The starting design was an 81-residue minibinder that laid its β-sheet against a largely helical patch of the nitrogen regulatory protein P-II from Sphingomonadales. Every structure and binding outcome here was computed, and none was measured.

Target: MVDTVIRKRIEIVIDTPLIPIIINMIKAVDISGWSVIHVDSGGGRDGEWQHDDVTGAAAKSILLAIASDEKAQALVDRIEPILETHRLLLTVGNVQVIRGDKF

Starting design: MLFTLEAFDKYGDLVAVKQTSSASEIIKAIKEYAKKYDDDYNVVLAIIEGKDRDTIAFKRSDKAKILQAIQKVRDAEERAQ

Here is the predicted structure of the unmutated complex.
Amino acid sequence: MVDTVIRKRIEIVIDTPLIPIIINMIKAVDISGWSVIHVDSGGGRDGEWQHDDVTGAAAKSILLAIASDEKAQALVDRIEPILETHRLLLTVGNVQVIRGDKF
Amino acid sequence: MLFTLEAFDKYGDLVAVKQTSSASEIIKAIKEYAKKYDDDYNVVLAIIEGKDRDTIAFKRSDKAKILQAIQKVRDAEERAQ
Repeated sequence: MVDTVIRKRIEIVIDTPLIPIIINMIKAVDISGWSVIHVDSGGGRDGEWQHDDVTGAAAKSILLAIASDEKAQALVDRIEPILETHRLLLTVGNVQVIRGDKF
Repeated sequence: MLFTLEAFDKYGDLVAVKQTSSASEIIKAIKEYAKKYDDDYNVVLAIIEGKDRDTIAFKRSDKAKILQAIQKVRDAEERAQ
């Protein structure tokens, strides 16, 4: 049986230019690691879009982080005020982290 | 058409905001923010045209991005004519 620990998985879909601001928030709440994934295309109720390499328009990225309950809540609290003025999707889920004694 | 300019500090906290429909006013604000906020900050311009939103972020030292931000405002102004 592999040791596991429950943590929060945080996913943020946001305009790529805003990623550095989210990283600053992550550092401010002392989350030790994150990953950034560029999104090639997406879609929703208002239509489909694709990243335009030439202009950089419509670029989206996903930031992924794993954190304790306390740190995840602190990050959510920092993001919440910008939800009204910026298009982003914030999801938080419970995950089992294999060998999570290092987190 | 709406322009929003925001400044975020090195912790990600919003410390300044300006909203206007005037291209000349937001271009002036871009230049003012670039003088006021050093590279510890991030400045974000949003251009909102109906359902469409375009964003660009810059630091004071990235002159190419500042010029690009100004050009995006001028391009939006031209589309509205």

From the binder's first strand, Phe8 packed on the target's Ile21 and Ile82, while Glu6 lay against the target's His86 and hydrogen-bonded to it. In the next loop, Tyr11 and Asp13 met the target's Ala28 and Arg78. The third strand set Asn42 and Val44 on the target's Ile21 and Leu18, and the fourth brought Arg53, Thr55 and Ala57 to the target's Thr85, His86, Asp15 and Pro17. This was the initial working design, the one each variant was built on and compared with until something bettered it.

With p.Tyr11Asn/p.Arg53Gln in place, the target was predicted to be engaged about as well as before. Asn11 still packed on the target's Ala28 and kept the backbone hydrogen bond to its Arg78. Gln53 reproduced arginine's hydrogen bonds to the target's Thr85 backbone and His86, suggesting that these needed no positive charge. Neither edit was kept.

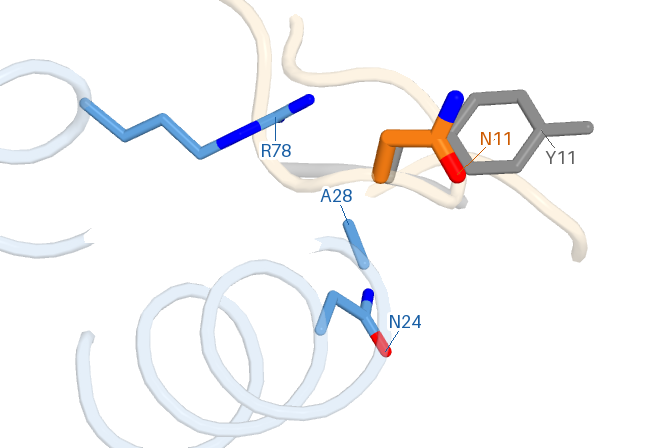
The p.Tyr11Asn edit beside the target's Asn24, Ala28 and Arg78, with the old side chain gray, the new one orange and target residues blue. These views use one predicted model apiece and draw its polar contacts as dashes; the text counts only contacts that most of the models share.

For p.Phe8Ser/p.Gly12Val, the computed verdict was a large loss, and the binder could not be placed reliably. Serine removed the ring that had covered the target's Ile21 and Ile82. Valine added bulk where the loop's glycine had skimmed the target's Ile21, Asn24 and Met25. Either could have been responsible.

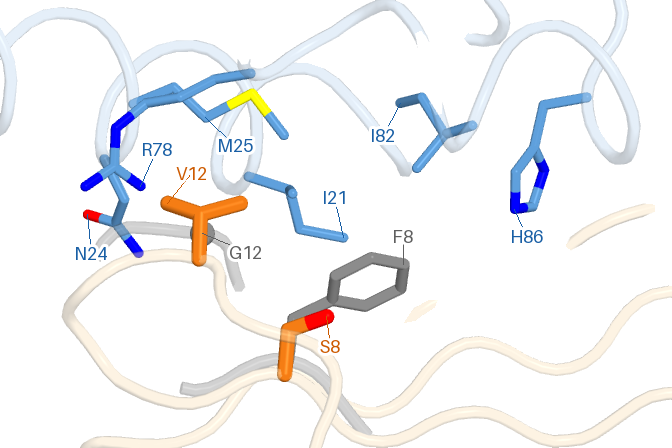
The p.Phe8Ser/p.Gly12Val edits laid onto the earlier pose, near the target's Ile21, Met25 and Ile82.

The predicted consequence of p.Gln19Glu/p.Thr55Val was stronger binding. Position 55 traded a hydrogen bond to the target's Asp15 for packing on its Pro17, whose nonpolar ring plausibly suited a methyl better than a hydroxyl. Position 19, on the second strand, made no lasting contact either way, though an indirect contribution remained possible. Both edits entered the working design.

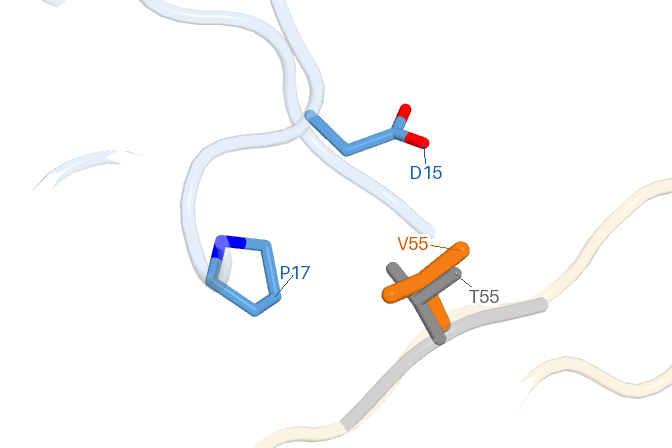
The p.Thr55Val edit with the target's Asp15 and Pro17.

Relative to that design, p.Thr4Ile/p.Ala46Leu/p.Glu77Asp made a better predicted binder. On the third strand, Leu46 reached the target's Thr85, which alanine had not, and Ile4 on the first strand grazed the same residue. Arg53 gained packing on the target's Arg87, while Asp77, in the second helix, stayed out of contact. Extra nonpolar cover around the threonine was a likely explanation, although no edit was tested alone. All three were carried forward.

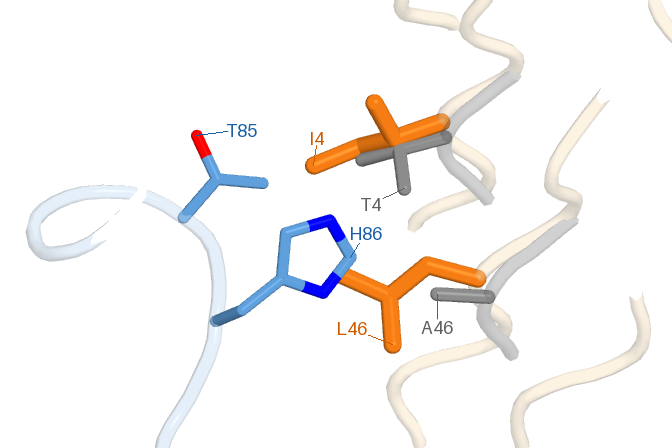
The p.Thr4Ile/p.Ala46Leu edits beside the target's Thr85 and His86.

When p.Phe8Leu/p.Lys72Arg was introduced, predicted binding weakened sharply and no dependable pose emerged. Lys72, in the second helix, had only brushed the target's Gly56, so suspicion fell on position 8. Leucine, though hydrophobic, may have lacked the broad, flat face needed to span the target's Ile21 and Ile82.

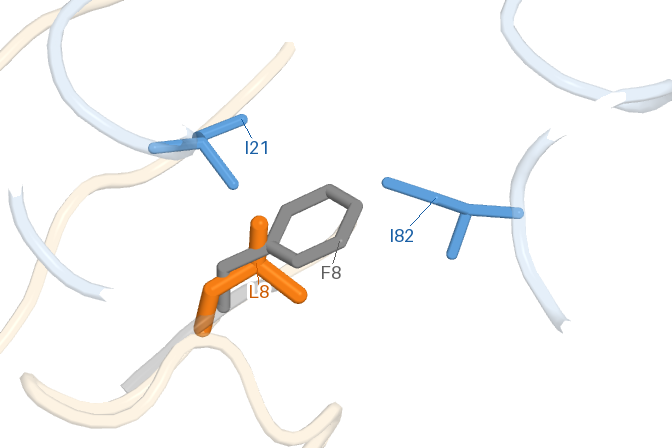
The p.Phe8Leu edit with the target's Ile21 and Ile82.

With p.Glu6Asp/p.Leu46Ile/p.Arg53Glu, modelled engagement was far worse. The shorter Asp6 kept the hydrogen bond to the target's His86 but no longer packed on it, and Ile46 shifted from the target's Thr85 to that histidine. Glu53 gained a salt bridge to the target's Arg87, yet lost the bond to its Thr85 backbone and sat near its similarly charged Asp15. The new ion pair apparently could not cover these costs.

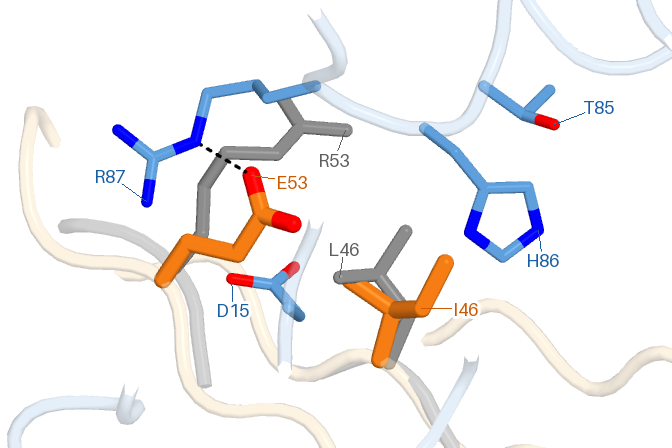
The p.Leu46Ile/p.Arg53Glu edits among the target's Asp15, Thr85, His86 and Arg87.

The prediction for p.Tyr11Val/p.Val44Asn/p.Val55Glu came out as a heavy loss. Val11 preserved the loop's contacts, and Asn44 still met the target's Leu18, though now with a polar amide against hydrocarbon. Val55 had by then been packing on the target's Asp15, Pro17 and Leu18. Glutamate gave up the proline and put negative charge beside the aspartate, probably a poor exchange for a hydrogen bond to the target's His86.

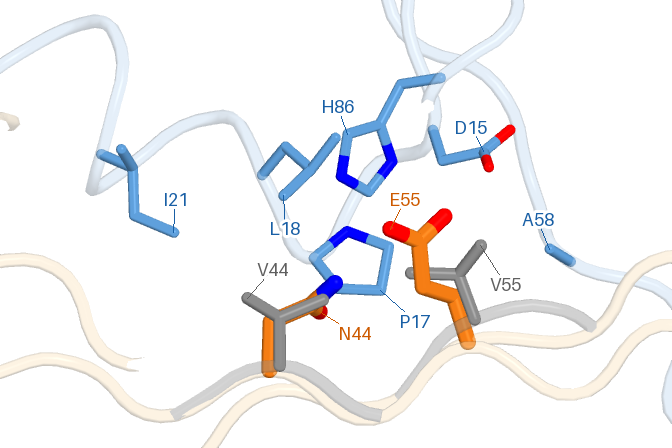
The p.Val44Asn/p.Val55Glu edits near the target's Asp15, Pro17, Leu18 and His86.

The computed result of p.Phe8Leu/p.Ile56Val was much weaker binding, with no trustworthy placement. Ile56, on the fourth strand, had made only glancing contact with the target's Pro17. A second collapse alongside a different, mild edit strengthened the case against leucine at position 8.

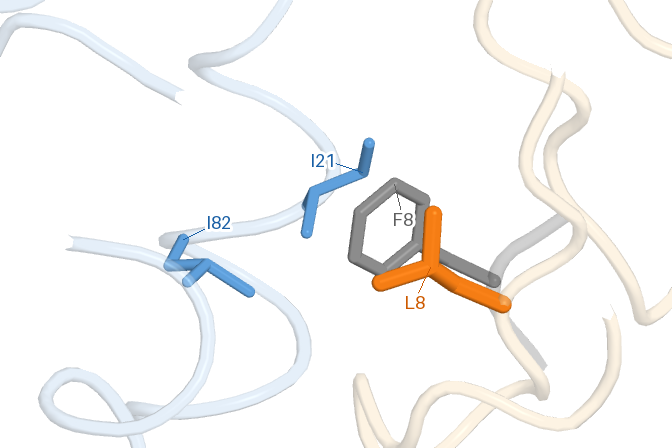
The p.Phe8Leu edit shown against the target's Ile21 and Ile82.

Compared with the working design, p.Ala57Val/p.Lys72Arg gave an equivalent predicted binder and was not adopted. Val57 extended its packing from the target's Pro17 to its Leu18, without evident benefit. Arg72 made no sustained contact, and its tolerance here further implicated Leu8 in their earlier pairing.

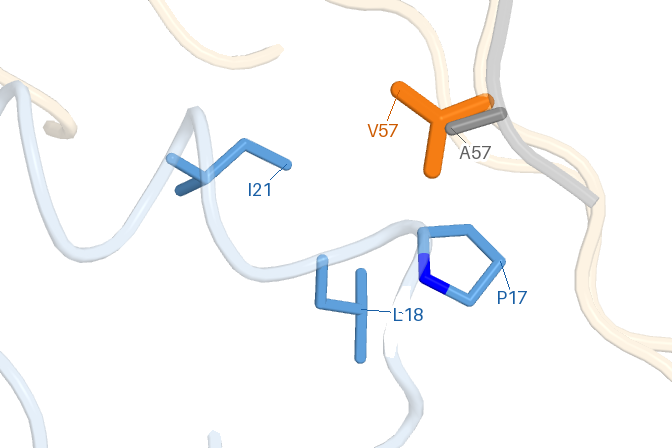
The p.Ala57Val edit beside the target's Pro17, Leu18 and Ile21.

When p.Tyr11Val/p.Asn42Met/p.Ala57Phe went in, predicted binding fell steeply. Val11 kept its contacts, Met42 spread from the target's Ile21 onto its Pro20 and Asn24, and Phe57 also reached that proline. The binder's Lys10 even gained a backbone hydrogen bond to the target's Asn24. The contacts did not explain the loss, though two enlarged side chains may have crowded the helix, or valine may have suited the loop poorly.

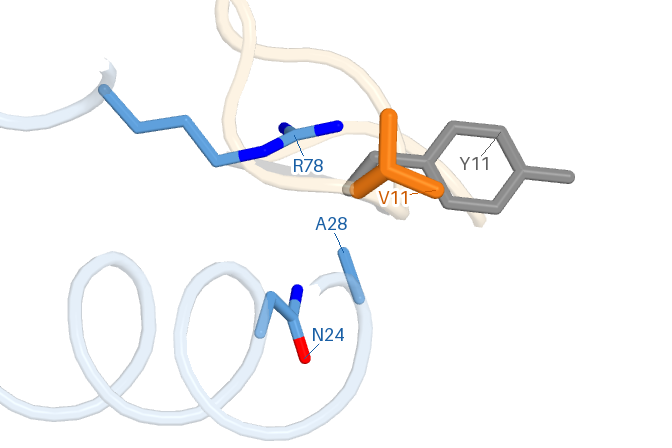
The p.Tyr11Val edit with the target's Asn24, Ala28 and Arg78.

With p.Asn42Leu/p.Val55Ile/p.Asp77Glu, the target was expected to be held about equally well. Leu42 packed on the target's Ile21 as asparagine had, Ile55 covered the same patch as valine, and Glu77 stayed away from the interface. Modest nonpolar substitutions seemed acceptable at 42 and 55, but the working design stood.

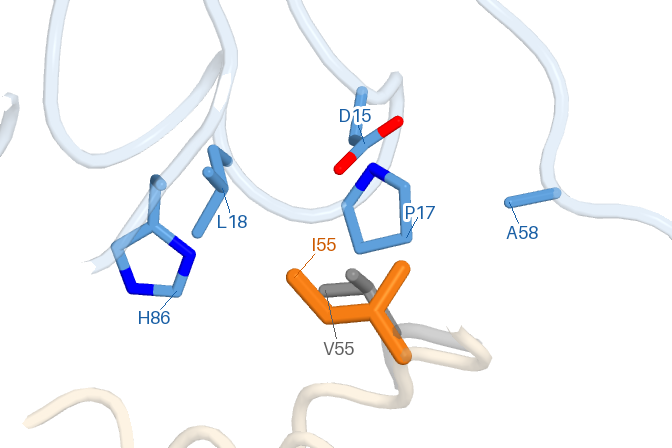
The p.Val55Ile edit near the target's Asp15, Pro17 and Leu18.

For p.Ile4Tyr/p.Asp13Glu/p.Lys51Gly, the computed verdict was neutral. Tyr4 packed more fully on the target's Thr85, and Leu46 picked up the target's His86. Glu13 preserved the salt bridge to the target's Arg78, suggesting that either acid could serve. Loop position 51 remained at the fringe of the target's Arg87. None of these edits was retained.

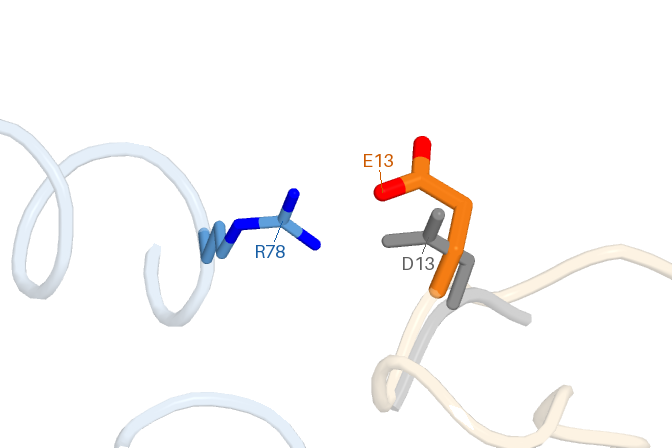
The p.Asp13Glu edit with the target's Arg78.

The modelled effect of p.Ile4Thr/p.Glu6Asp/p.Val55Tyr was greatly weakened binding. Thr4 grazed the target's Thr85 much as isoleucine had. Tyr55 kept valine's partners and added packing and a hydrogen bond on the target's His86, while Asp6 again lost its packing there. The shortened acid was a recurring suspect, though tyrosine's bulk could also have hurt.

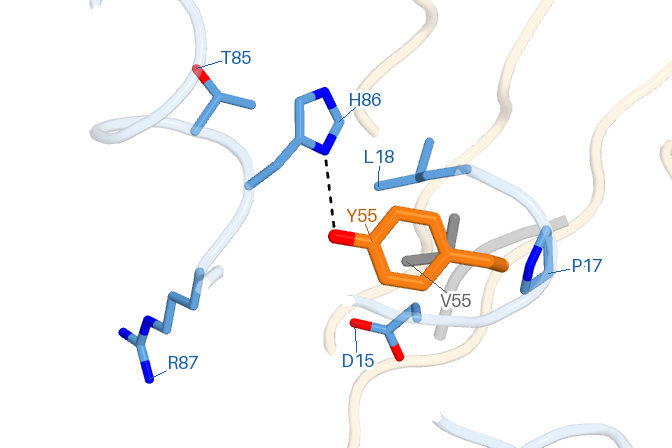
The p.Val55Tyr edit among the target's Asp15, Pro17, Leu18 and His86.

Against the working design, p.Glu6Asp/p.Asn42Asp/p.Leu46Tyr made a far poorer predicted binder. Asp6 retained only its hydrogen bond, Asp42 stayed on the target's Ile21, and Tyr46 left the target's Thr85 to pack and hydrogen-bond on its His86. Elsewhere, Val44 lost the target's Leu18, Leu14 gained the target's Ile82, and Arg53 exchanged the target's Thr85 backbone for a salt bridge to its Asp15. Such scattered changes suggested that the sheet had shifted.

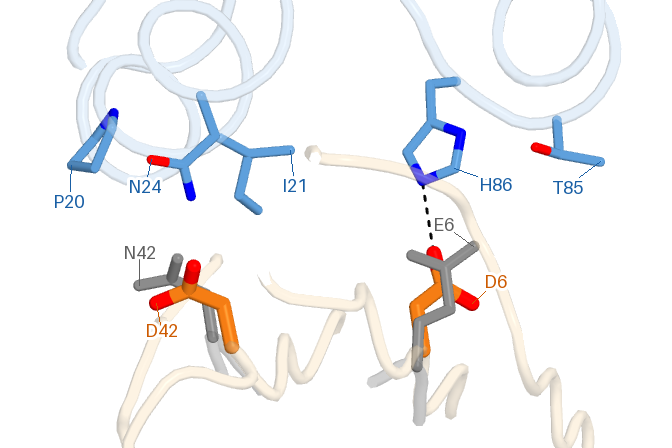
The p.Glu6Asp/p.Asn42Asp edits near the target's Ile21, Thr85 and His86.

On introducing p.Glu6Ala/p.Tyr11Ile, predicted binding dropped markedly and the pose became uncertain. Alanine could not reproduce glutamate's hydrogen bond to the target's His86 and offered little to pack with. Isoleucine placed a β-branched residue in the loop facing the target's Ala28, as valine had in two earlier losses, so either edit might have mattered.

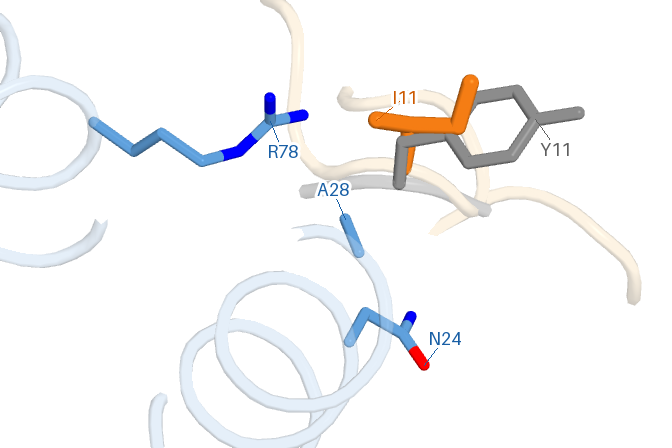
The p.Tyr11Ile edit laid onto the earlier pose, beside the target's Asn24, Ala28 and Arg78.

With p.Phe8Tyr/p.Arg53Asp in place, modelled engagement matched that of the working design, which was kept. Tyr8 covered the target's Ile21 and Ile82, consistent with a need for an aromatic ring. Asp53 lost the bond to the target's Thr85 backbone and scarcely reached its Arg87, while Leu46 gained the target's His86. Arginine's contacts therefore looked dispensable, although relief of its repulsion with the target's Arg87 may have compensated.

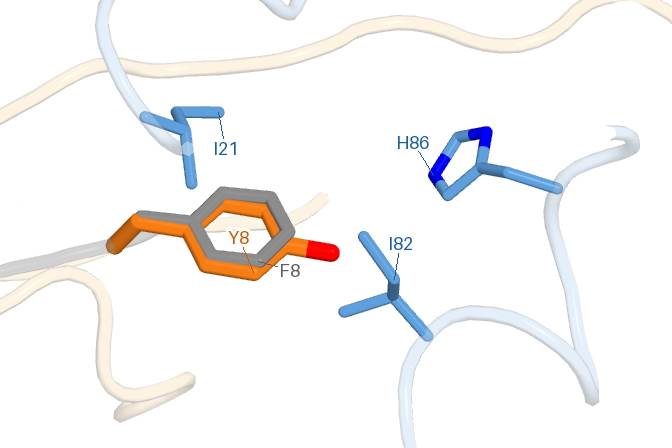
The p.Phe8Tyr edit with the target's Ile21, Ile82 and His86.

For p.Phe8Leu/p.Arg53Tyr/p.Asp54Glu, the prediction was a severe loss with no settled pose. Tyrosine replaced an arginine that had already proved exchangeable, and Asp54 had been only marginally in touch with the target's Gly56. These fourth-strand edits could not be cleared, but the missing ring at position 8 was again the simplest explanation.

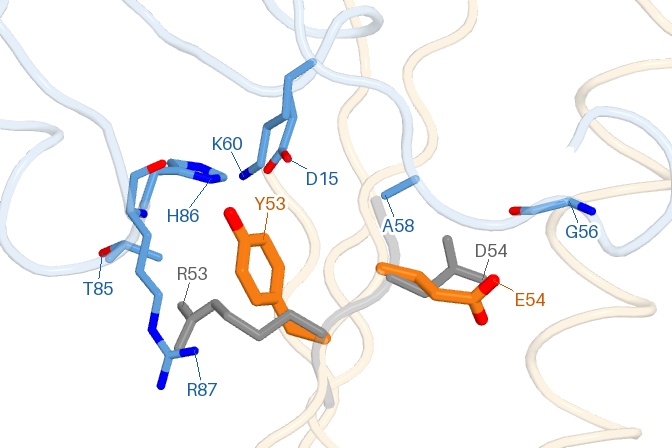
The p.Arg53Tyr/p.Asp54Glu edits laid onto the earlier pose, near the target's Gly56, Thr85 and Arg87.

The expected consequence of p.Asp9Asn/p.Asn42Asp was preserved binding, and neither edit was taken up. Loop position 9 still just brushed the target's Asn24, Asp42 packed on the target's Ile21, and Leu46 added the target's His86. Tolerance of Asp42 here pointed to Asp6 or Tyr46 as the cause of the earlier loss that included it.

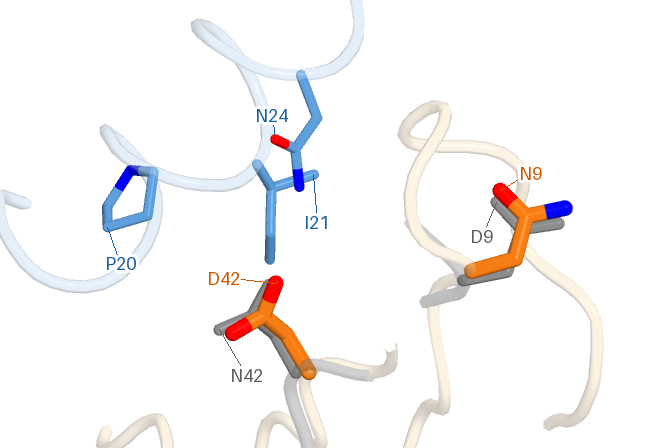
The p.Asp9Asn/p.Asn42Asp edits beside the target's Pro20, Ile21 and Asn24.

Relative to the working design, p.Glu6Asp/p.Arg53Trp produced a much poorer predicted binder. Trp53 gave up its backbone hydrogen bond to the target but packed across the target's Thr85, His86 and Arg87, and Leu46 also met that histidine. Asp6 once more bonded to the histidine without packing on it. Every variant containing Asp6 had fared badly, which suggested that glutamate's extra methylene mattered, although the edit was never isolated.

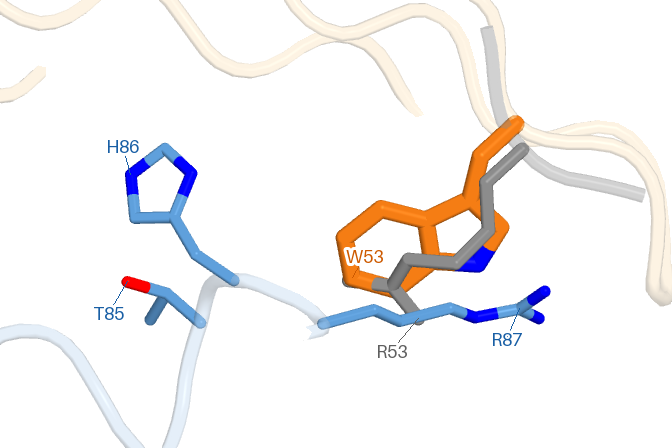
The p.Arg53Trp edit with the target's Thr85, His86 and Arg87.

The best design overall thus carried p.Thr4Ile/p.Gln19Glu/p.Ala46Leu/p.Thr55Val/p.Glu77Asp. It had a confidently modelled interface and was predicted to bind far better than the starting design.

Final design: MLFILEAFDKYGDLVAVKETSSASEIIKAIKEYAKKYDDDYNVVLLIIEGKDRDVIAFKRSDKAKILQAIQKVRDADERAQ

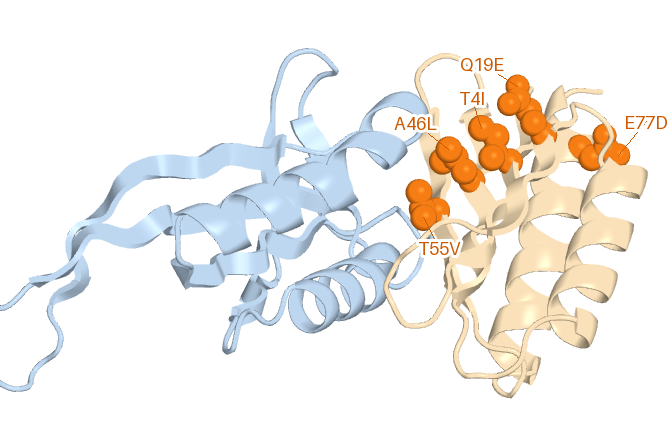
The whole final complex, with the target pale blue, the binder pale orange and side chains that differ from the start as orange spheres.

Taken together, the predictions favored an aromatic ring at binder position 8, phenylalanine or tyrosine, over the target's Ile21 and Ile82, and a glutamate at 6 long enough both to hydrogen-bond to the target's His86 and to pack on it. Around these, they favored valine or isoleucine at 55 against the target's Pro17, leucine at 46 on its Thr85, and small nonpolar side chains at 44 and 57 by its Leu18 and Pro17. Either acid at 13 paired with the target's Arg78, an untested need since that charge was never removed. Positions 42 and 53 accepted several chemistries, and 11 accepted tyrosine or asparagine.

The predictions argued most consistently against shortening Glu6 or losing the ring at 8. With less certainty, because the edits came in groups, they disfavored β-branching at 11, a polar residue at 44, an acid at 55 beside the target's Asp15, and new aromatic bulk at 46, 53, 55 or 57. Added contacts alone were a poor guide to predicted binding on this surface.